User: Here are the two sequences I'm starting from.
Target, an NADPH-dependent oxidoreductase from Sphingomonas: MIRTAIIAGSQRPNAQSGKVAAFIAQAAAARGMAAETISLEHQPLPLWTDDPVALPAQDAAWAPLRATIEAADALVLVTPEWNGMVPPALKNFFLYCTGHELADRPAMIVAVSSGNGGSAPAAELRMSSTRDTQICYTPEQVIVRRVTEVLNGAEPASEDDAYIRFRIDYALAVLGEYALALRAVRASGVRRFDILPYGM
Starting binder, a nanobody: QVQLQESGGGLVQPGGSLRLSCIASGRTLSITVMGWFRQVPGKERTFVSGIRLYDDTLYYVNSVKGRFTISRDRAKNTVYLQMNSLKPEDTAVYYCAARDRPEQRTYWGQGTQVTVSS

This is the structural model for those sequences.
């Protein structure tokens, strides 16, 4: 059983990225994956800080999310695009993450746009979230454009809707194969965080 | 793993002074913040004072400002809390805490009792 953690990266109420995360959870379950969703709207993390007064609150907020991610073989990161950027909540989530939770775990990027965007936040995640987490983004990503028009019912309502549903299923199949392969990397003992706690 | 060992607690009269020490051992190079929390029975641990090791930024809860001073000895991986003008409400078990940023983990000592009474 491949355990998959789905991170719904918007802090906004009733975000379309939540709908997309729910669809992905259902599609993952249909492939025999055990899916669990972390919603950054409903499970918010305090803005990360190194001020020691904040440590108990940060630890309390992070602990349940950490437990879910540590148990996962794979991740799906659902990121809307705000002002061309990954949302603040998702950037903040990565400041809590370490190699303990994420190293050598595959992650599928799913970008969400109300229009024709989505490429920018996908590129941003690939550029800036790996150093101290060692997360492994799979090559197959999904960009859900005009999100209000797709993923709304049990059956596709249009050619575009059918296409994006097919792309999601395909990307999940790829993620599953990476999840099996990268178990061996994690089991190898190659990571020496006791000596090299930070990346570059 | 980081191990923390507190010392310096005890019984003191109001207005007196105590100096707490916390020695960190193990993988200490990744520690980014050290500090002190205190706990009265039946209540949650509350923050007292801390020091950010990168730049020695000092933190104090308002109730101890001007009375308590946090410092460290870089060579000994030791953090000190000088507690002056002690009051009965300072009575608590004092815990040293250290933050390991790369593992996002807070380590705690076993605690040292401070009792301020007539």
């Amino acid at each position: 059983m491949i355990r998959t953690a789905i991170i719904a990266g918007s802090q906004r109420p009733n975000a379309q990225s939540g709908k997309v995360a729910a669809f992905i959870a259902q599609a993952a379950a249909a492939r025999g994956m055990a899916a669990e969703t972390i919603s950054l709207e409903h499970q918010p993390l305090p803005l990360w800080t190194d001020d020691p007064v904040a440590l108990p609150a940060q630890d309390a907020a992070w602990a349940p999310l950490r437990a879910t991610i540590e148990a996962a073989d794979a991740l799906v990161l659902v990121t809307p695009e705000w002002n061309g950027m990954v949302p603040p909540a998702l950037k903040n989530f990565f400041l809590y993450c370490t190699g303990h939770e994420l190293a050598d775990r595959p992650a599928m990027i799913v970008a969400v746009s109300s229009g024709n965007g989505g490429s920018a936040p996908a590129a941003e995640l690939r550029m800036s979230s790996t150093r101290d987490t060692q997360i492994c983004y799979t090559p197959e990503q999904v960009i859900v454009r005009r999100v209000t028009e797709v993923l709304n019912g049990a059956e596709p309502a249009s050619e575009d809707d059918a296409y994006i549903r097919f792309r999601i299923d395909y990307a999940l199949a790829v993620l599953g194969e990476y999840a099996l392969a990268l178990r061996a990397v994690r089991a190898s003992g190659v990571r020496r965080f006791d000596i090299l706690p930070y990346g570059m | 793993q980081v191990q923390l060992q507190e010392s310096g607690g005890g019984l003191v009269q109001p207005g007196g002074s105590l100096r707490l020490s916390c020695i960190a051992s193990g993988r200490t190079l990744s520690i980014t913040v050290m500090g002190w929390f205190r706990q009265v029975p039946g209540k949650e641990r509350t923050f007292v004072s801390g020091i950010r090791l990168y730049d020695d930024t000092l933190y104090y809860v308002n109730s101890v400002k001007g009375r308590f001073t946090i410092s460290r000895d870089r060579a000994k991986n030791t953090v000190y809390l000088q507690m002056n003008s002690l009051k009965p409400e300072d009575t608590a078990v004092y815990y040293c805490a250290a933050r390991d940023r790369p593992e996002q983990r807070t380590y705690w000592g076993q605690g040292t009792q401070v009792t301020v009474s007539s």
Where does the nanobody sit, and what holds it there?

Advisor: Residues are numbered sequentially along each chain. Everything here is computed: a prediction model supplies the structures and its own confidence in the interface supplies the binding changes, with no laboratory measurement behind either. The modelled site on the target mixes greasy and charged surface. Pro52, Val53, Leu55 and Pro56 form a nonpolar stretch, flanked by the acids Asp50, Asp51 and Asp59. Nearby lie Trp48, Tyr96 and the basic Arg66, with Pro197 and Tyr198 at another edge.

On the binder, Phe37, Phe47 and Val33 cover the nonpolar stretch. Arg52 and Tyr59, in CDR2, face Asp50 and Asp51. CDR3 supplies Arg99 against the target's Asp59, Arg101 against Trp48, Pro102 against Pro197 and Tyr198, and Gln104 beside Tyr96.

User: Start in CDR3. What about Pro102Gln/Arg105Glu?

Advisor: Pro102 rests against the target's Pro197 and Tyr198, while Arg105 sits close to Arg66, a residue of the same charge. The double mutation is a predicted loss, so the starting design stays the best design so far. Glu105 does form a salt bridge with Arg66, and Gln102 hydrogen-bonds to Thr98 and Pro197, but the contact with Tyr198 disappears and so does the hydrogen bond from Gln104's backbone to Arg66. Perhaps the new polar contacts don't repay those losses; the two mutations can't be separated here.

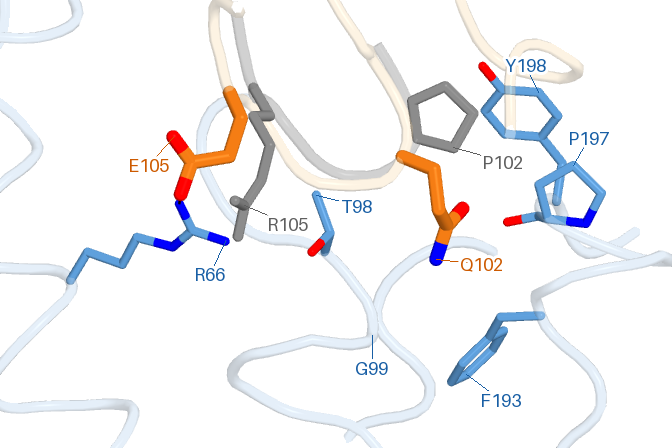
Pro102Gln/Arg105Glu near the target's Arg66, Thr98, Pro197 and Tyr198, with the old side chains in gray, the new ones in orange and the target in blue. In every panel, a dashed line is a polar contact in that particular model; a bond that most other predictions lack is treated as absent in the text.

User: And Gln104Ile on its own?

Advisor: Gln104 packs against the target's Tyr96, and its backbone hydrogen-bonds to Arg66. With isoleucine there, the design is predicted to bind far more weakly, and the model no longer finds a placement it trusts, so there are no new contacts to read. Ile104 is nonpolar and branched, which probably suits this partly polar pocket poorly. The starting design still leads.

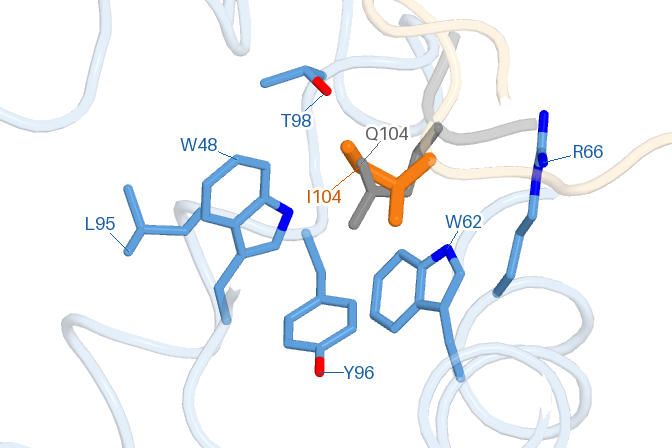
Gln104Ile beside the target's Trp48, Arg66, Tyr96 and Thr98.

User: Moving to CDR2, what does Arg52Tyr do?

Advisor: Arg52 makes a salt bridge with the target's Asp50. Replacing it brings a large predicted loss, again without a reliable placement of the binder. Tyrosine is aromatic but uncharged, so the likely problem is that nothing balances Asp50 any more. The mutation is dropped.

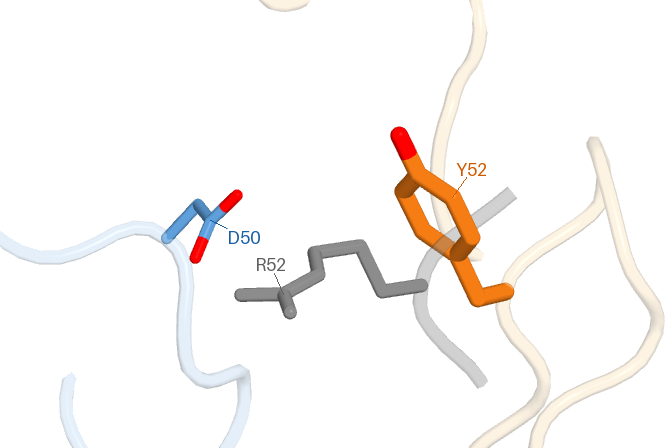
Arg52Tyr facing the target's Asp50.

User: What about Gly50Ala/Arg105Met?

Advisor: Gly50 only grazes the target's Pro52, and Arg105 is the residue near like-charged Arg66. The pair is predicted to bind much more weakly than the best design so far, which remains the starting one. The interface is too uncertain to show what either new residue touches. One possibility is that position 50 has no room even for a methyl group, but this design can't tell that apart from an effect of Met105.

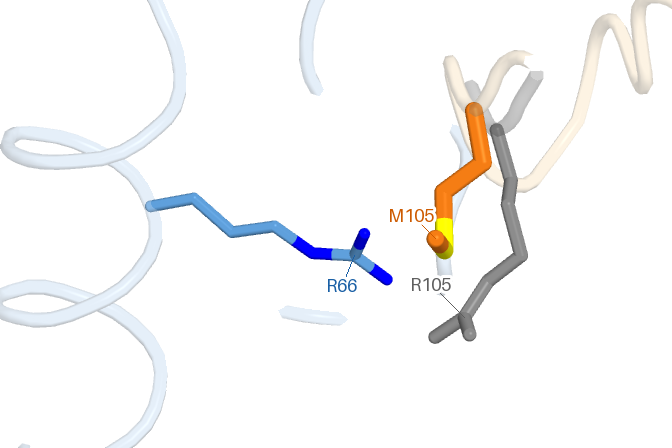
Arg105Met, one of the two mutations, near the target's Arg66.

User: Try Tyr59Asp/Arg99Asn, then.

Advisor: Tyr59 lies against the target's Asp51 and Pro52. Arg99 packs on Leu55 and forms a salt bridge with the target's Asp59. The outcome is a large predicted loss, with no dependable interface left to describe. Charge offers a plausible reason: one mutation adds an acid beside acids, and the other removes a positive charge that was paired with one. Neither is carried forward.

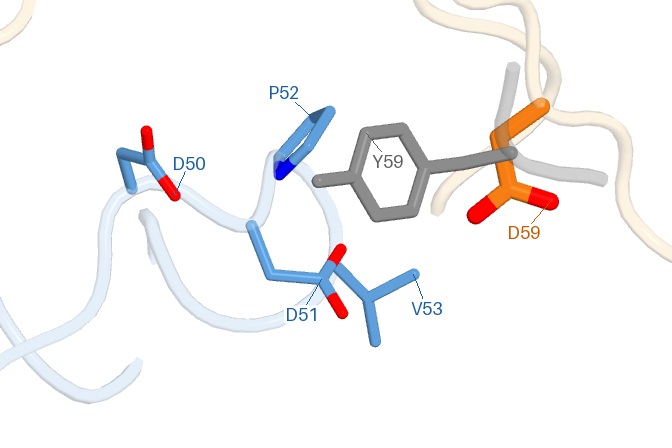
Tyr59Asp, one of the two mutations, near the target's Asp50, Asp51, Pro52 and Val53.

User: What if the same region becomes more basic, with Arg52Lys/Tyr59Arg?

Advisor: In the starting design, Arg52 pairs with the target's Asp50, and Tyr59 packs on Asp51 and Pro52 without a charge of its own. This design is predicted to bind more tightly and becomes the best design so far, so Lys52 and Arg59 are both kept. Lys52 holds the salt bridge to Asp50 and also packs on Pro52. Arg59 stays against Pro52 and gains a salt bridge with Asp51, while Arg99 picks up a hydrogen bond to Gln58. The extra charge pairing probably helps, though the two mutations weren't separated.

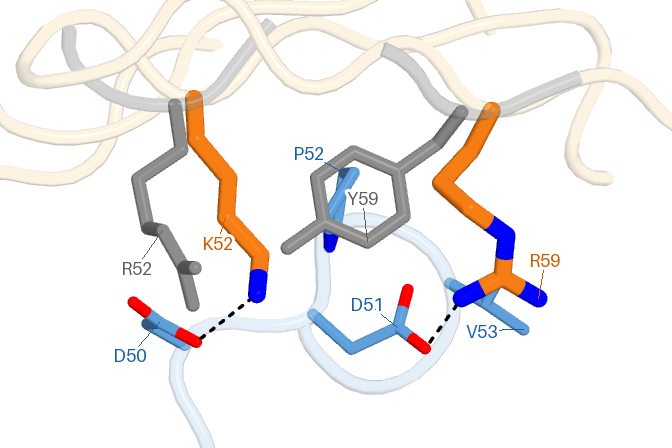
Arg52Lys/Tyr59Arg facing the target's Asp50, Asp51, Pro52 and Val53.

User: On that new background, how does Gln104Ile/Thr106Lys fare?

Advisor: Gln104 now hydrogen-bonds to the target's Trp48 as well, besides packing on Tyr96 and using its backbone to reach Arg66. Thr106 hydrogen-bonds to the target's Asp59. The double mutation gives a large predicted loss, and the binder's position becomes unreliable. Isoleucine can't replace the side-chain hydrogen bond to Trp48, which may be part of the cause; what Lys106 contributes is unknown. The design with Lys52 and Arg59 stays in front.

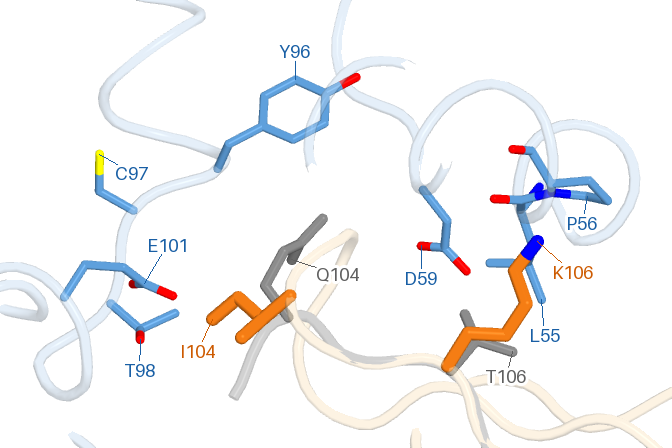
Gln104Ile/Thr106Lys laid onto the earlier design's pose, near the target's Asp59, Tyr96 and Thr98.

User: And Glu103Ala/Gln104Ile?

Advisor: Glu103 has only light contact with the target's Arg66, Thr98 and Glu101, whereas Gln104 has the fuller set just described. This is a predicted loss too, though not a large one, and here the interface can be read. Ala103 still makes only slight contact, and Ile104 merely brushes Arg66 and Thr98. Arg101 also loses its contacts with Trp48 and Leu95. The loss of polar contacts around position 104 is a reasonable explanation, but Ala103 came along with it. Neither mutation is kept.

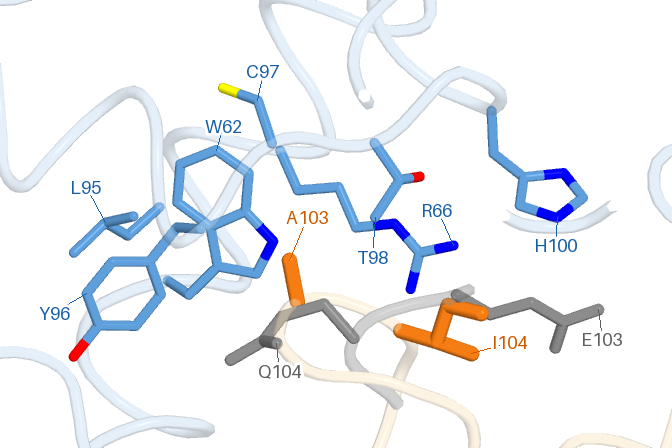
Glu103Ala/Gln104Ile near the target's Arg66, Tyr96, Thr98 and His100.

User: What happens with Arg101Asp/Gln104Ile?

Advisor: Arg101 packs on the target's Trp48, and its side chain hydrogen-bonds to the backbone of Leu95. Gln104 contacts Trp48, Arg66 and Tyr96. The pair is predicted to bind far more weakly, and no trustworthy arrangement emerges. Aspartate is shorter than arginine and oppositely charged, so it probably can't take over both of Arg101's contacts, and Ile104 may add to the damage. The best design so far is unchanged.

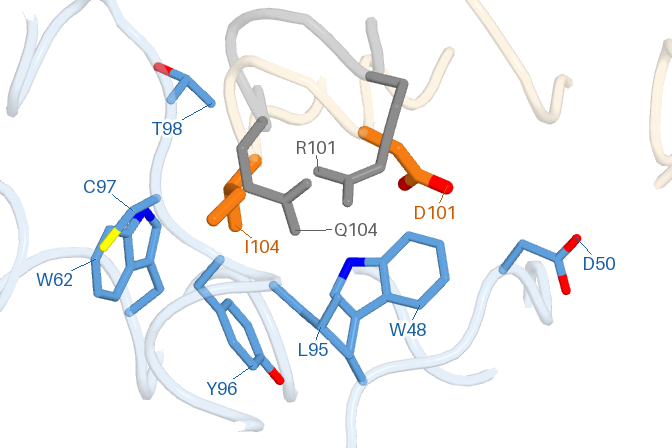
Arg101Asp/Gln104Ile laid onto the earlier design's pose, near the target's Trp48, Leu95 and Tyr96.

User: Consider Val33Thr/Thr106Arg.

Advisor: Val33, in CDR1, packs on the target's Asp50 and Pro52, and Thr106 hydrogen-bonds to Asp59. Another large predicted loss follows, with the new contacts left unresolved. A positive charge near Asp59 might look attractive, but Arg99 already pairs with that acid, and arginine is far bulkier than threonine. Crowding at 106 is therefore possible, but Thr33 could equally be responsible. Both positions keep their old residues.

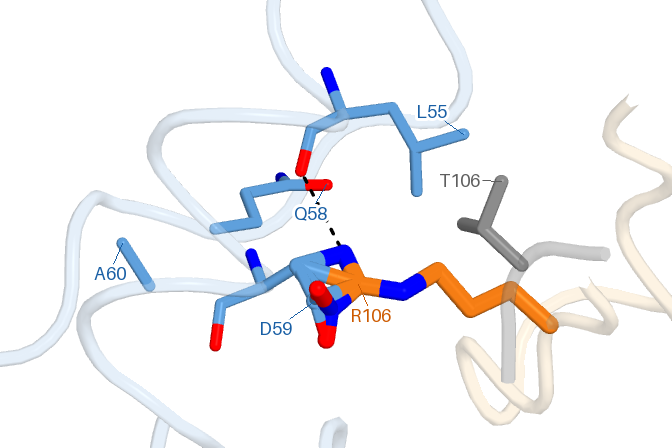
Thr106Arg, one of the two mutations, near the target's Leu55, Gln58 and Asp59.

User: How about Arg99Lys/Gln104Met?

Advisor: Arg99 packs on the target's Leu55, hydrogen-bonds to Gln58 and makes a salt bridge with Asp59; Gln104 has its contacts with Trp48, Arg66 and Tyr96. Together the mutations bring a large predicted loss, and the model can't place the binder with confidence. Lysine keeps the positive charge, so charge at 99 doesn't obviously account for it. Methionine gives up glutamine's polar end, a likelier weakness, though not an isolated one. The design isn't adopted.

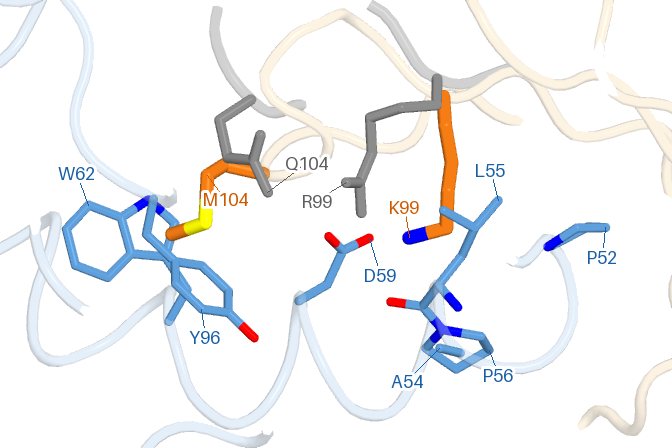
Arg99Lys/Gln104Met laid onto the earlier design's pose, near the target's Leu55, Asp59 and Tyr96.

User: Back in CDR2, what does Gly50Lys do?

Advisor: Gly50 has hardly any contact, just a touch against the target's Pro52. Lysine alone causes a large predicted loss, and the interface is no longer defined well enough to describe. Acids lie nearby, so a positive charge isn't an obvious fault; the long side chain is probably too big for the space glycine leaves. Gly50 stays.

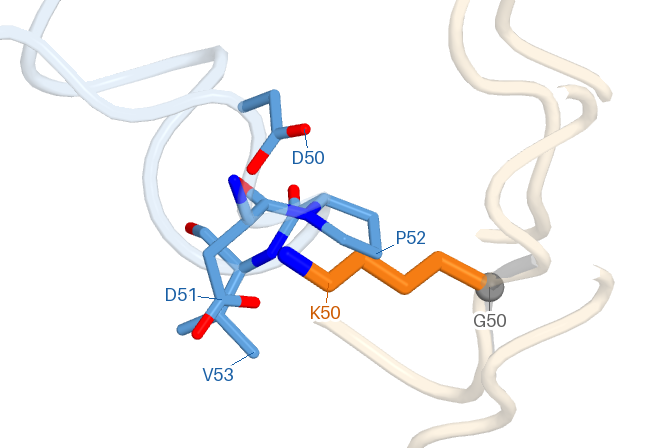
Gly50Lys laid onto the earlier design's pose, near the target's Asp50, Asp51, Pro52 and Val53.

User: Could Arg59Lys do the same job as the arginine?

Advisor: Arg59 pairs with the target's Asp51 and packs on Pro52. The lysine version is a predicted loss, so Arg59 is retained. Yet Lys59 keeps the salt bridge, shifts its packing to Asp51 and Val53, and is accompanied by new contacts from Arg105 to Glu70 and His100. The contacts don't explain the result; they show only that keeping the charge isn't sufficient.

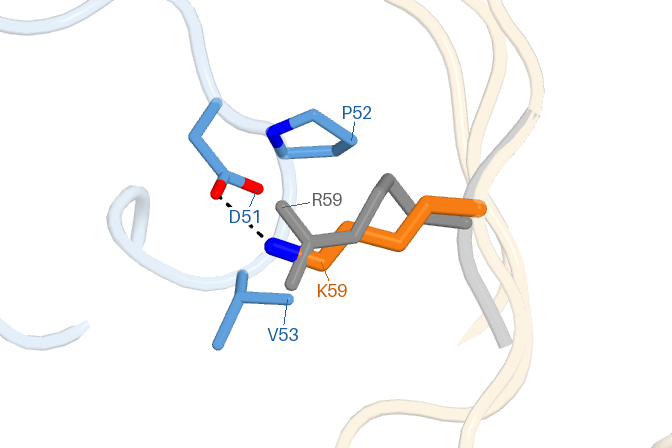
Arg59Lys near the target's Asp51, Pro52 and Val53.

User: What about Pro102Ala?

Advisor: Pro102 packs on the target's Pro197 and Tyr198, and its backbone hydrogen-bonds to Thr98. With alanine the design is predicted to bind more tightly, so Ala102 joins Lys52 and Arg59 in the best design so far. Ala102 still packs on Pro197 and Tyr198, but the Thr98 hydrogen bond goes, along with one from Arg27 and one from Arg99. The contact list alone doesn't account for a gain. It does suggest that a small nonpolar side chain is enough for this edge.

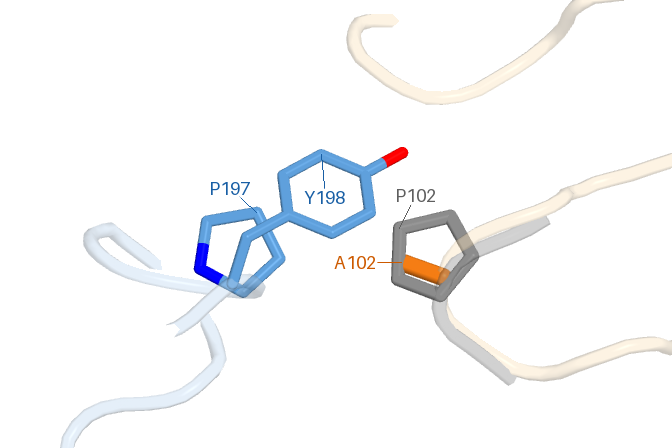
Pro102Ala against the target's Pro197 and Tyr198.

User: Now Thr32Ile/Gln104Asn?

Advisor: Thr32, in CDR1, has no steady contact with the target. Gln104 hydrogen-bonds to Trp48 and to the backbone of Leu95, packs around Tyr96, and reaches Arg66 through its own backbone. The pair is a predicted gain and is carried forward. Ile32 now packs on Trp48. Asn104 keeps the hydrogen bonds to Trp48 and Arg66, and its side chain bonds to the backbone of Tyr96 instead of Leu95. Added nonpolar contact plus a retained amide fits the gain, but the two mutations share the credit.

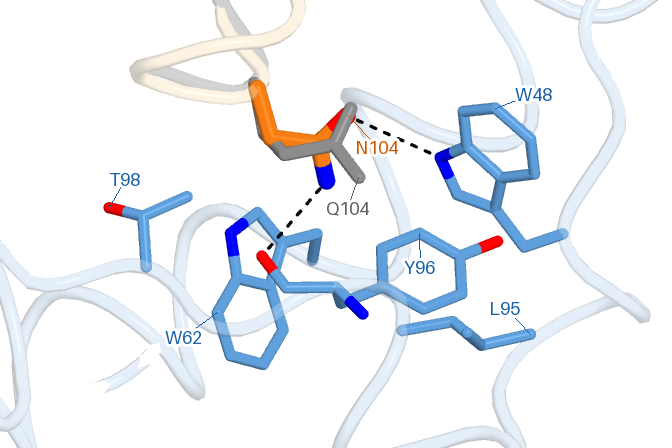
Gln104Asn, one of the two mutations, near the target's Trp48, Leu95, Tyr96 and Thr98.

User: And Glu103Thr/Arg105Asp on top of that?

Advisor: Glu103 touches the target only lightly, and Arg105 still sits near like-charged Arg66. Predicted binding is essentially unchanged, so the mutations aren't adopted. Asp105 forms a salt bridge with Arg66 and Thr103's backbone hydrogen-bonds to it, but Asn104 loses its packing on Tyr96. The new pairing may simply be offset by that loss.

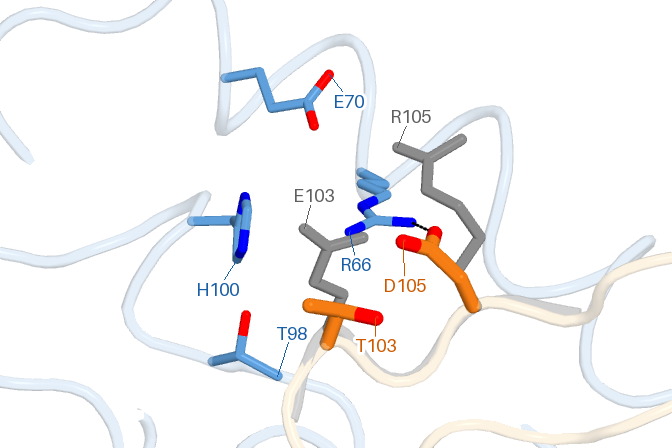
Glu103Thr/Arg105Asp near the target's Arg66, Glu70, Thr98 and His100.

User: What does Arg59Leu/Asn104Tyr do?

Advisor: Arg59 holds the target's Asp51 and packs on Pro52, while Asn104 contacts Trp48, Arg66 and Tyr96. The design is predicted to bind far more weakly than the best design so far. Leu59 keeps Pro52 but has no charge for Asp51. Tyr104 still bonds to Trp48, yet the hydrogen bonds to Arg66 and Tyr96 vanish. Ile32 and Arg101 also lose their packing on Trp48. The missing charge and the bulkier ring are both plausible causes, and the pair doesn't separate them.

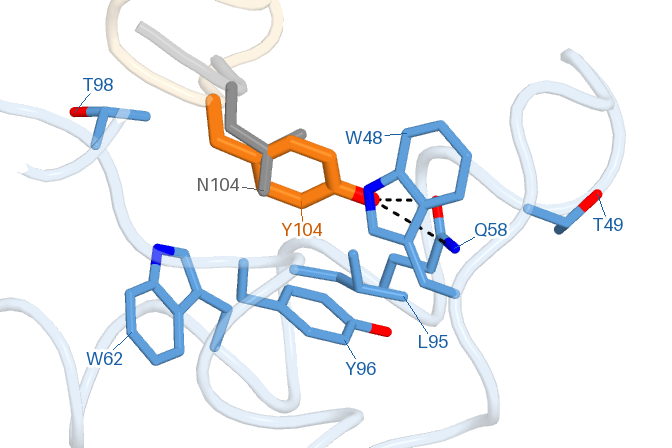
Asn104Tyr, one of the two mutations, near the target's Trp48, Leu95, Tyr96 and Thr98.

User: So which design comes out best overall?

Advisor: It is the one carrying Thr32Ile, Arg52Lys, Tyr59Arg, Pro102Ala and Gln104Asn, a large predicted gain over the start.
Best design overall: QVQLQESGGGLVQPGGSLRLSCIASGRTLSIIVMGWFRQVPGKERTFVSGIKLYDDTLRYVNSVKGRFTISRDRAKNTVYLQMNSLKPEDTAVYYCAARDRAENRTYWGQGTQVTVSS
Its interface is modelled with confidence, but whether it binds in reality is unknown.

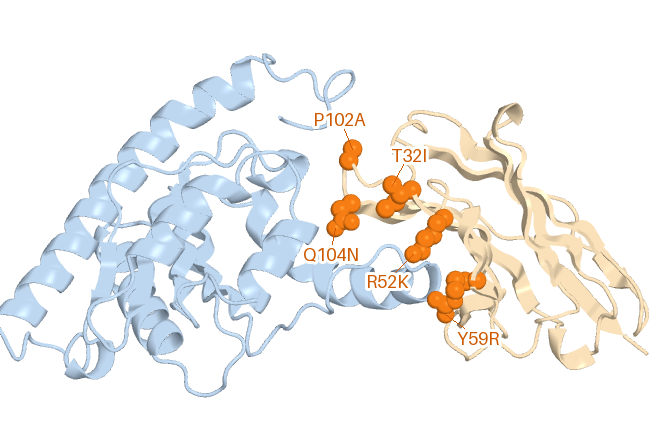
The whole final complex, with the target in pale blue, the binder in pale orange and the side chains that differ from the start as orange spheres.

User: What does this target want from a binder?

Advisor: The predictions favor positive charge in CDR2 facing the acids: lysine or arginine at 52 for Asp50, and arginine at 59 for Asp51. Lysine at 59 does less well, and the designs with aspartate or leucine there lose heavily, though each carried a second mutation. Keep glycine at 50, since lysine alone is costly and alanine appears only in a losing pair.

In CDR3, Arg99 and Arg101 look worth keeping for Asp59 and for Trp48 with Leu95, although their replacements were never tried alone. Position 104 favors a compact amide, glutamine or asparagine. Isoleucine fails there by itself, and methionine and tyrosine appear only in losing pairs. At 102, small and nonpolar alanine suits Pro197 and Tyr198. Thr106 is best left alone, with the caution that lysine and arginine were tried there only alongside other mutations.

In CDR1, a nonpolar residue at 32 can reach Trp48, and Val33 covers Pro52, alongside Phe37 and Phe47 on the nonpolar stretch. Positions 103 and 105 remain open: an acid at 105 can pair with Arg66, but no design containing one is predicted to improve binding.